# Fitting a minibinder to a sulfurtransferase

Let us begin with a tryptophan, the only one in our target sequence, a sulfurtransferase from Actinomycetota. It sat in a helix, on a surface that mixed hydrophobic and charged side chains.

The target: MSPQRLHELLGDAPGEGSGAGSGRAADVLVVDIRPEHNRAAEGEIPGSVPVERIVLEWRLDPFGGFRLPGFTAATRVVVVCNEGYASSLAARDLRELGLPLATDLAGGFRGYAAAGLPVRQGPTDAVR

The starting minibinder, 66 residues long: SADRATLHLPLFYYFAGDVEEALRVARDYAEANPDRVMGRILGRHYVDILEEIGRYDEAAAFIEAN

In silico complex, binder last:
Amino acid sequence: MSPQRLHELLGDAPGEGSGAGSGRAADVLVVDIRPEHNRAAEGEIPGSVPVERIVLEWRLDPFGGFRLPGFTAATRVVVVCNEGYASSLAARDLRELGLPLATDLAGGFRGYAAAGLPVRQGPTDAVR
Amino acid sequence: SADRATLHLPLFYYFAGDVEEALRVARDYAEANPDRVMGRILGRHYVDILEEIGRYDEAAAFIEAN
């Protein structure tokens, strides 16, 4: 998913605080798997939910008892890493696990910030 | 299914405080199933747990070998 397309999906006013983790819009869940120190130093995408990488598949199992609230197998999950490499692999694995709309952010957080799109100060407490 | 339970097993051990069993289960499954989605995920869990507990040389060795 391009940074511009993600910004458009998050730009809907009704999405500001809808759903789990606040800031989801149009049945989109942005999951930030970057370490806390990167989020603290570089910022976060507004409306994103920081999730510790180790629990990613646990919290995003649509059939699991530990899944995030307000998310389904039909949710468009957007995985964010620093530069887009790790998140593309994670998104593939999530698709194979039952999230057909799982994708990554092209160029990662750094690509999004370099595009001049809005960034919030972090770190937000991560889902563990 | 049984495969779903296996997916979460290393994390159950890890959060229960049995770190060595978490590592053993994750590594054994990843090495037996290198071309399956669950093998990739459990291999990542192996690396993530090692890094969390400060065993970085073992994590790097696993990544290089896999």

Every effect here rested on a model's assessment of a predicted interface, so structures and outcomes alike were computed, not measured.

The binder's first helix lay against target Ile54, Val55, Trp58 and Asp61, while its third faced Glu57, Asp93, Glu96 and Leu97. Each variant was made from the best design up to that point, the current lead.

## 1. Arg4Leu and Leu7Lys

In the first helix, binder Arg4 formed a salt bridge with target Asp61 and a hydrogen bond to the backbone of Leu97, which binder Leu7 also touched. Replacing both was predicted to be damaging. The variant could not be placed reliably. Losing the salt bridge may have mattered, but neither substitution was isolated.

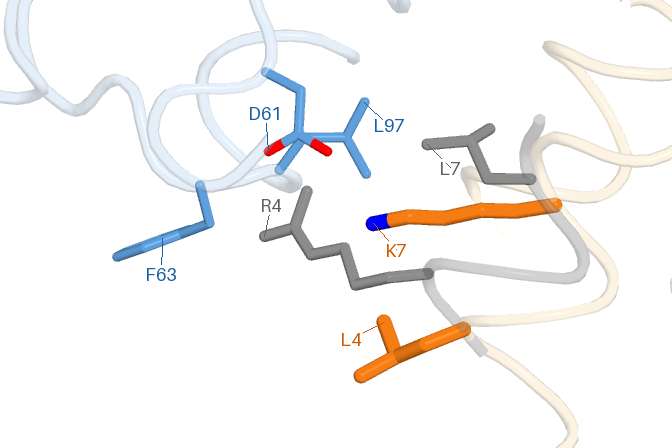
Arg4Leu and Leu7Lys laid onto the earlier pose, with old side chains gray, new ones orange, and target Asp61, Phe63 and Leu97 blue. The close-ups each come from a single predicted structure, whose polar contacts are dashed; the discussion ignores those that don't recur across predictions.

## 2. Arg40Glu

In the third helix, binder Arg40 paired with target Asp93 and Glu96, close to Arg92. With its charge reversed, the variant was predicted to bind more weakly. Its position was uncertain, but the two target acids plausibly repelled the glutamate.

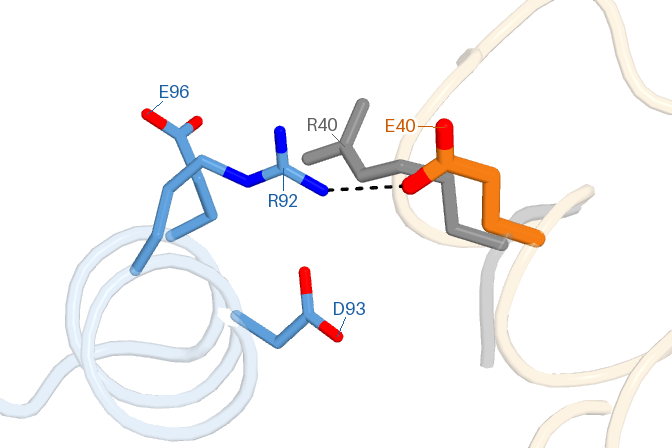
Arg40Glu beside target Arg92, Asp93 and Glu96.

## 3. Ile41Arg

Next door, binder Ile41 rested against target Glu57, Asp93 and Leu97. Arginine was predicted to be tolerated, and the current lead stayed. It formed salt bridges with Asp93 and Glu96 while binder Arg40 lost its bridge to Asp93, so gains and losses may have cancelled.

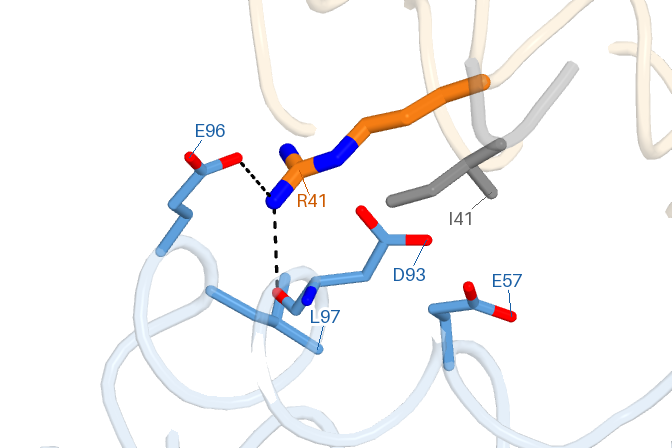
Ile41Arg with target Glu57, Asp93, Glu96 and Leu97.

## 4. Leu11Tyr and Arg40Gln

Binder Leu11 touched target Ile54 and Trp58 from the first helix, while binder Arg40 engaged Asp93 and Glu96. The prediction for this pair was weaker binding. No dependable arrangement emerged. Removing a positive charge beside two acids was one possible cause, though the tyrosine could have contributed.

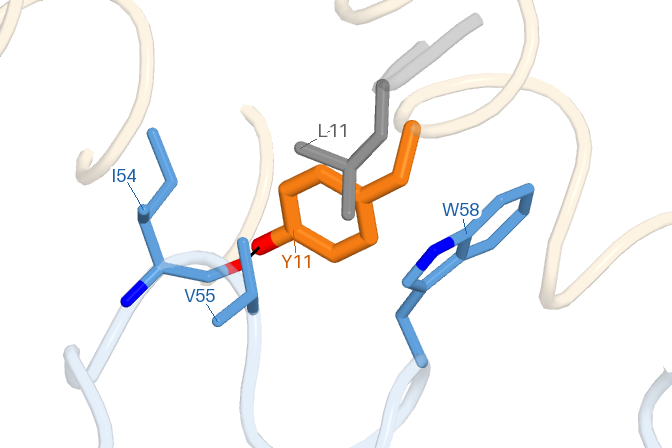
Leu11Tyr near target Ile54, Val55 and Trp58.

## 5. Leu11Arg

That same leucine, against target Ile54 and Trp58, now became arginine. This was predicted to be advantageous, and the variant became the current lead. Binder Arg11 met target Val55, Leu7 shifted to target Glu57, and Phe15 to target Glu52 and Ile54. The benefit may have come from reseating the first helix.

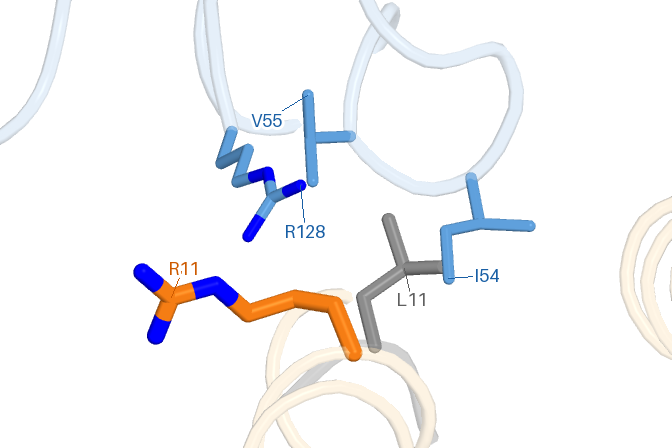
Leu11Arg with target Ile54, Val55 and Arg128, the old binder laid onto the new pose.

## 6. His8Gly

Binder His8 leaned on target Trp58, and glycine removed its side chain altogether. The variant was predicted to bind more tightly, so the current lead now carried both Gly8 and Arg11. Gly8 only grazed the tryptophan, but Arg11 gained a hydrogen bond to the backbone of target Arg128. Perhaps less bulk let the helix settle.

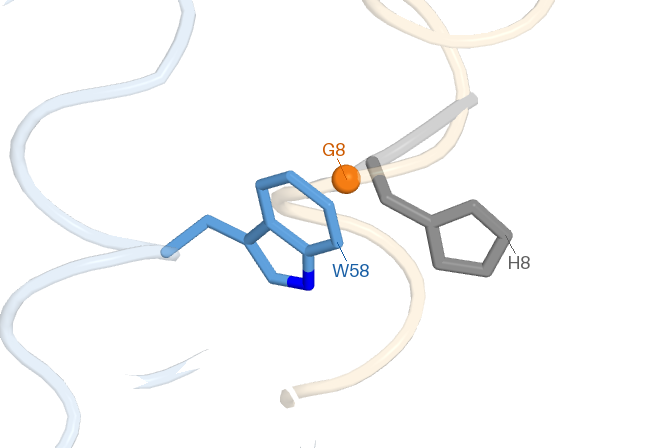
His8Gly beside target Trp58.

## 7. Leu7Asn

Binder Leu7 now lay against target Glu57 and Trp58. Asparagine was predicted to be severely damaging. It kept only the Trp58 contact, and binder Arg11 lost its bond to target Arg128. The small polar side chain probably filled this space poorly.

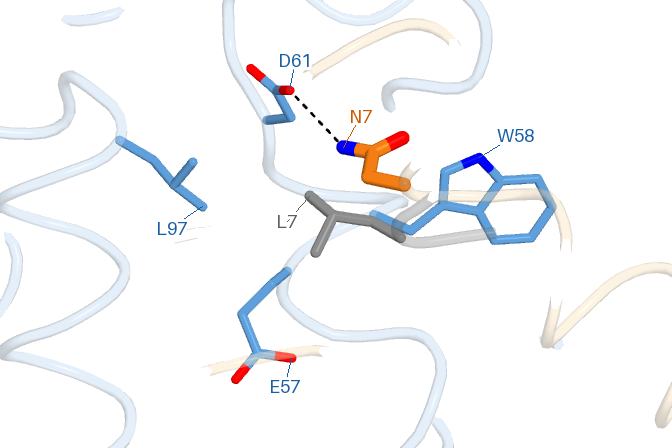
Leu7Asn with target Glu57, Trp58, Asp61 and Leu97.

## 8. Leu7Tyr

What about tyrosine in place of that leucine, beside target Glu57 and Trp58? Binding was predicted to be much weaker. The ring touched target Trp58 and Asp61, leaving Glu57, and binder Arg4 lost its hold on target Leu97. In this setting, the ring apparently sat awkwardly.

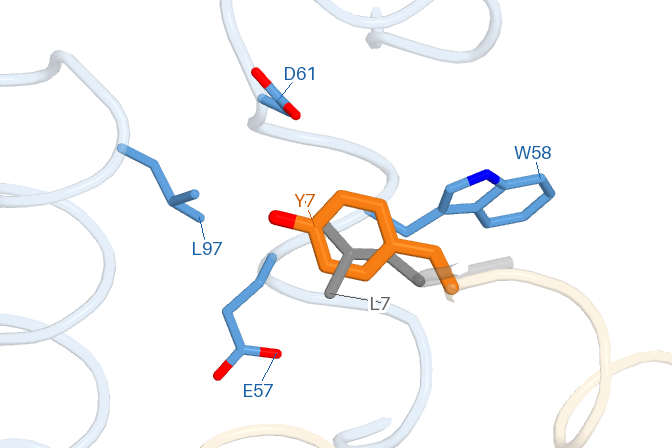
Leu7Tyr with target Glu57, Trp58, Asp61 and Leu97.

## 9. Arg4Glu and Val37Pro

Binder Arg4 engaged target Asp61 and Leu97, and Val37, in the third helix, touched target Asp93, Glu96 and Leu97. Together the substitutions were predicted to be highly damaging. Glu4 moved to target Trp58 and the Gly64 to Phe66 loop, while Pro37 merely brushed Glu96. Repulsion from Asp61, a helix strained by proline, or both could have been responsible.

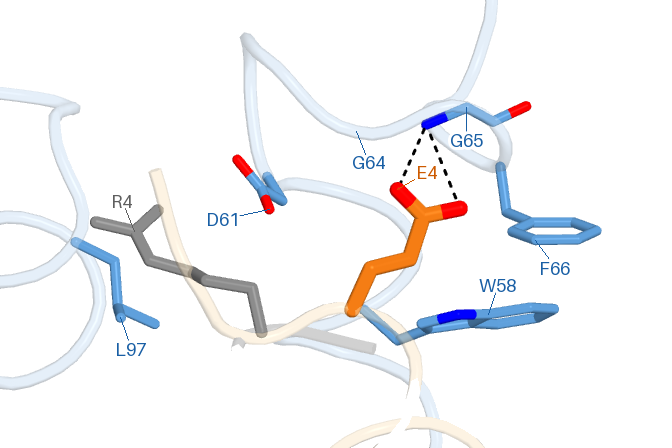
Arg4Glu among target Trp58, Asp61, Gly64, Gly65, Phe66 and Leu97.

## 10. Arg11Glu and Arg44Asp

Binder Arg11 contacted target Val55, Trp58 and Arg128, while Arg44, in the third helix, bridged target Glu57 and Asp93. With both made acidic, the variant was predicted to bind far more weakly. Its placement was unresolved. Aspartate facing two acids was a likely liability, although the two effects could not be separated.

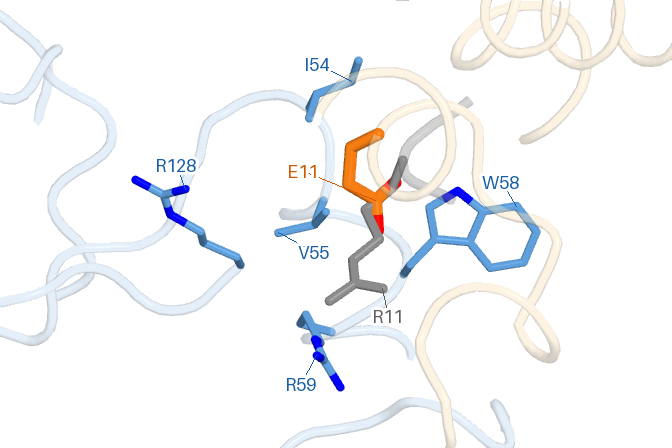
Arg11Glu near target Val55, Trp58, Arg59 and Arg128.

## 11. Arg44Lys and His45Arg

Binder Arg44 paired with target Glu57 and Asp93, and its neighbor His45 hydrogen-bonded to Glu57 and the backbone of target Arg53 and Ile54. This double substitution was predicted to be very damaging. Lys44 kept both salt bridges and Arg45 formed one with Glu57, but the backbone bonds vanished. Charge pairing, it seemed, could not replace that precise fit.

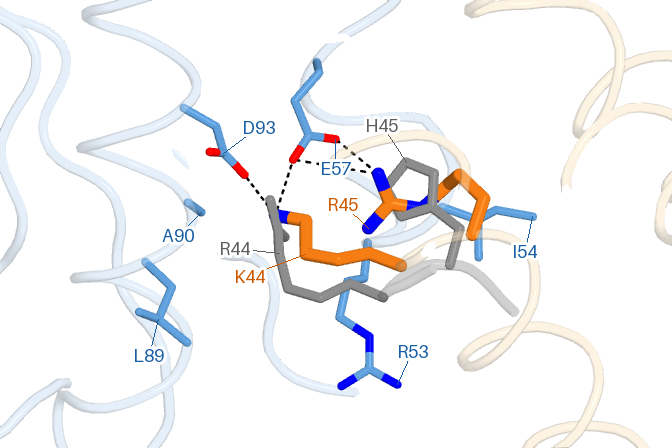
Arg44Lys and His45Arg with target Arg53, Ile54, Glu57 and Asp93.

## 12. Pro10Phe

Binder Pro10, in the first helix, had no consistent contact with the target. Phenylalanine was predicted to weaken binding. It reached target Ile54, but binder Arg4 let go of target Leu97, and binder Arg44 lost its bridge to target Glu57. Those losses may have outweighed the new contact.

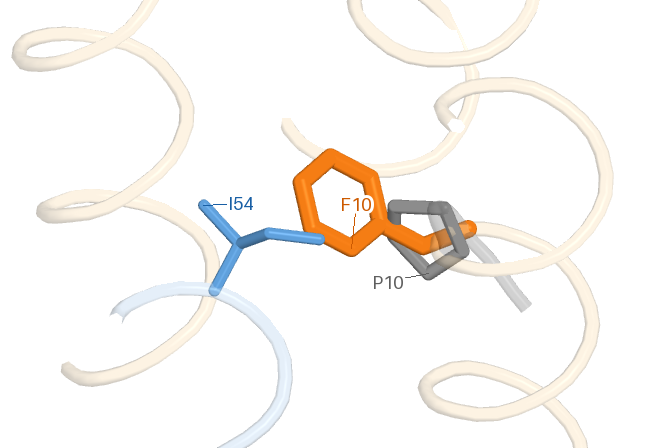
Pro10Phe beside target Ile54.

## 13. His45Trp

Here binder His45, bonded to target Glu57 and the Arg53 and Ile54 backbone, was replaced on its own. Tryptophan was predicted to be strongly damaging. It retained Ile54 but lost the bonds to Arg53 and Glu57, suggesting that histidine's compact ring, with its two nitrogens, suited this polar spot better.

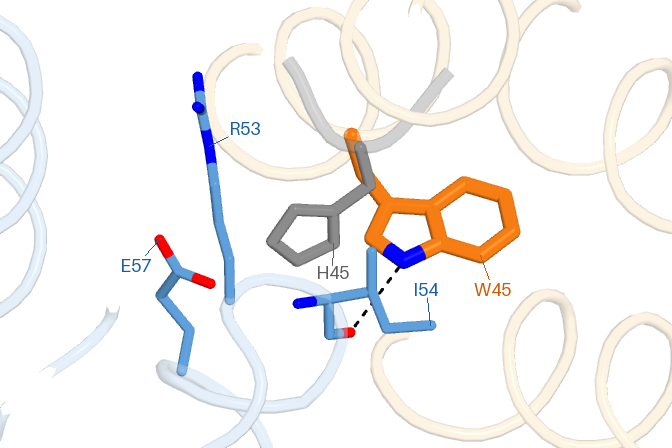
His45Trp with target Arg53, Ile54 and Glu57.

## 14. Phe15Tyr and Arg44Ser

Binder Phe15 touched target Glu52, Ile54 and Arg128, and binder Arg44 bridged Glu57 and Asp93. Much weaker binding was predicted for the pair. Tyr15 kept its neighbors and hydrogen-bonded to Glu52, whereas Ser44 made no lasting contact. The missing salt bridges were the likelier cause, though that was not isolated.

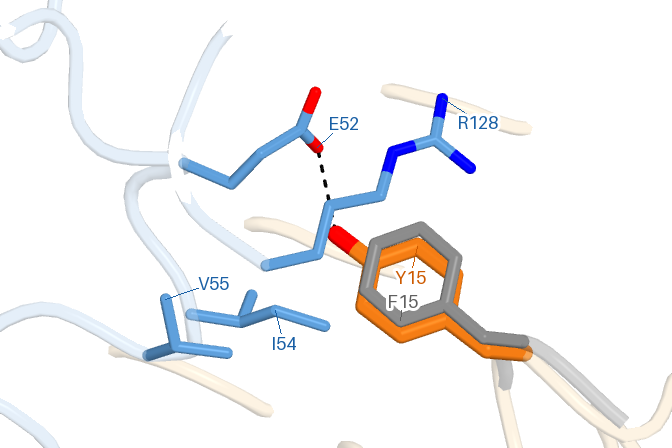
Phe15Tyr with target Glu52, Ile54, Val55 and Arg128.

## 15. Tyr14Trp

Binder Tyr14, in the first helix, rested on target Ile54. Enlarging it to tryptophan was predicted to be damaging. The new ring still touched Ile54, and the contacts offered no clear explanation.

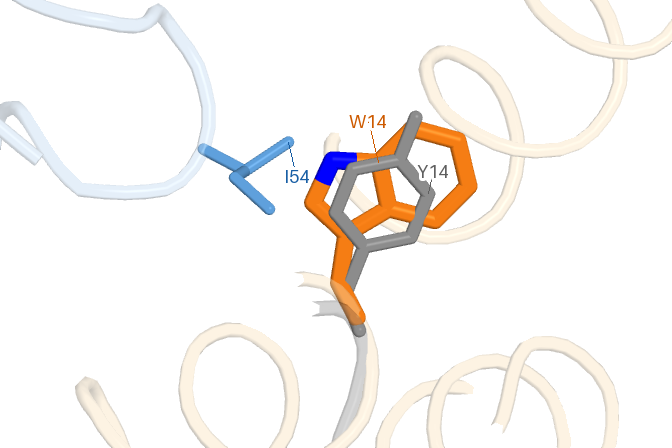
Tyr14Trp beside target Ile54.

## 16. Phe15Met and Asp48Glu

Binder Phe15 lay among target Glu52, Ile54 and Arg128, while Asp48, in the third helix, touched target Arg53. This variant was predicted to bind much more weakly. Glu48 gained a salt bridge to Arg53, but Met15 scarcely reached Arg128. Losing the broad aromatic surface may have cost more than the bridge returned.

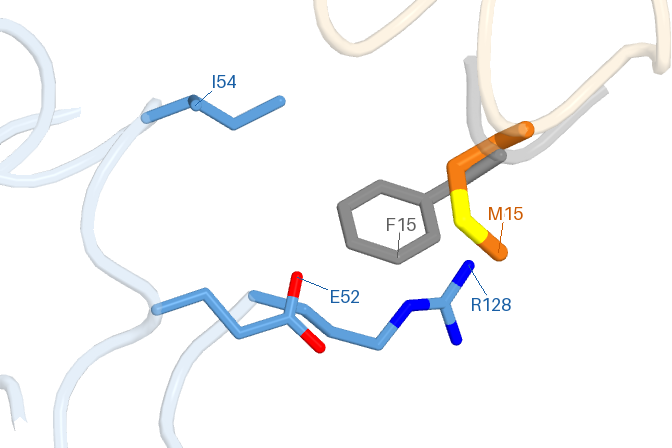
Phe15Met with target Glu52, Ile54 and Arg128.

## 17. Leu7Tyr and Pro10Phe

Two familiar substitutions came together, at binder Leu7, which touched target Glu57 and Trp58, and Pro10, which had no regular partner. The combination was predicted to be advantageous and became the current lead. Tyr7 now lay across target Ile54, Val55, Glu57 and Trp58, hydrogen-bonding to Glu57 and the Ile54 backbone, while Phe10 also met Ile54. Remember that each had been unfavorable alone. Perhaps replacing the proline let the helix aim the tyrosine differently.

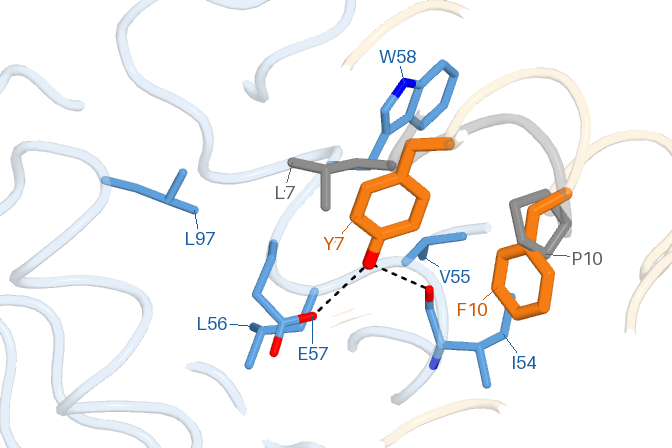
Leu7Tyr and Pro10Phe with target Ile54, Val55, Glu57 and Trp58.

## 18. Val37Leu

Binder Val37 sat against target Asp93, Glu96 and Leu97. Leucine was predicted to be tolerated, but was not carried forward. It kept those partners while binder Met38 and Ile41 lost touch with Leu97, so the extra bulk seemingly added nothing overall.

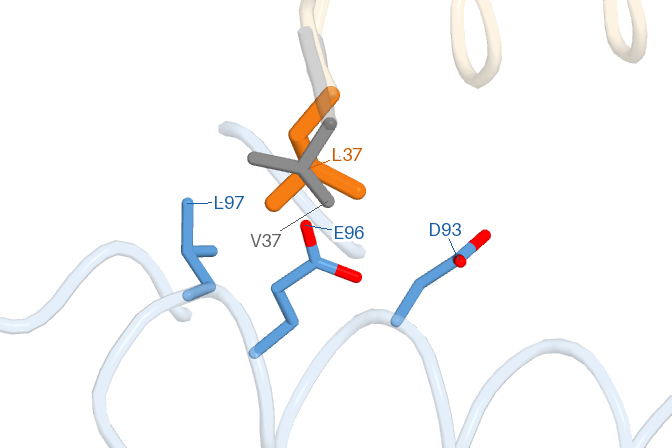
Val37Leu with target Asp93, Glu96 and Leu97.

## What the predictions favored

The best design was variant 17: SADRATYGLFRFYYFAGDVEEALRVARDYAEANPDRVMGRILGRHYVDILEEIGRYDEAAAFIEAN

It carried Leu7Tyr, His8Gly, Pro10Phe and Leu11Arg. Its interface was confidently modelled, and it was predicted to bind far more tightly than the starting design.

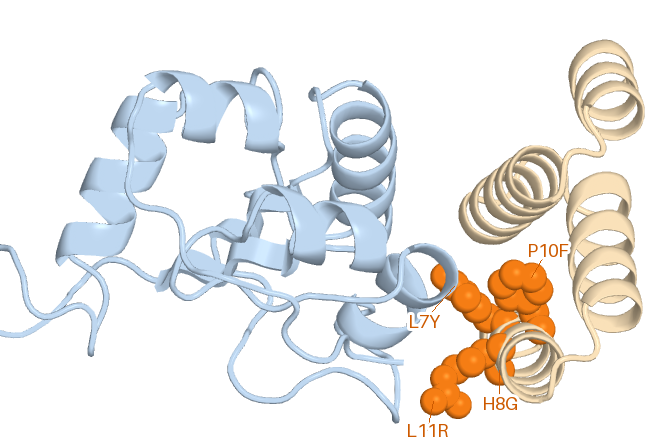
The whole final complex, with the target pale blue, the binder pale orange, and side chains that differ from the start as orange spheres.

So what did this target want? On the binder's first helix, the predictions favored aromatic rings around target Ile54: Tyr14, Phe15, and Tyr7 with Phe10, those last two only as a pair. They also favored glycine at position 8, beside target Trp58, and arginine at 11, reaching target Val55 and Arg128.

On the third helix, they favored arginines at 40 and 44 facing the acidic patch of target Glu57, Asp93 and Glu96, and histidine at 45 for its hydrogen bonds. Position 37 accepted valine or leucine, and 41 isoleucine or arginine.

They argued against an acid at binder position 40, asparagine at 7, and bulkier residues at 14 or 45. Less certainly, because these substitutions came only in pairs, they argued against proline at 37 and against giving up Phe15, Arg44, or Arg4 with its salt bridge to target Asp61.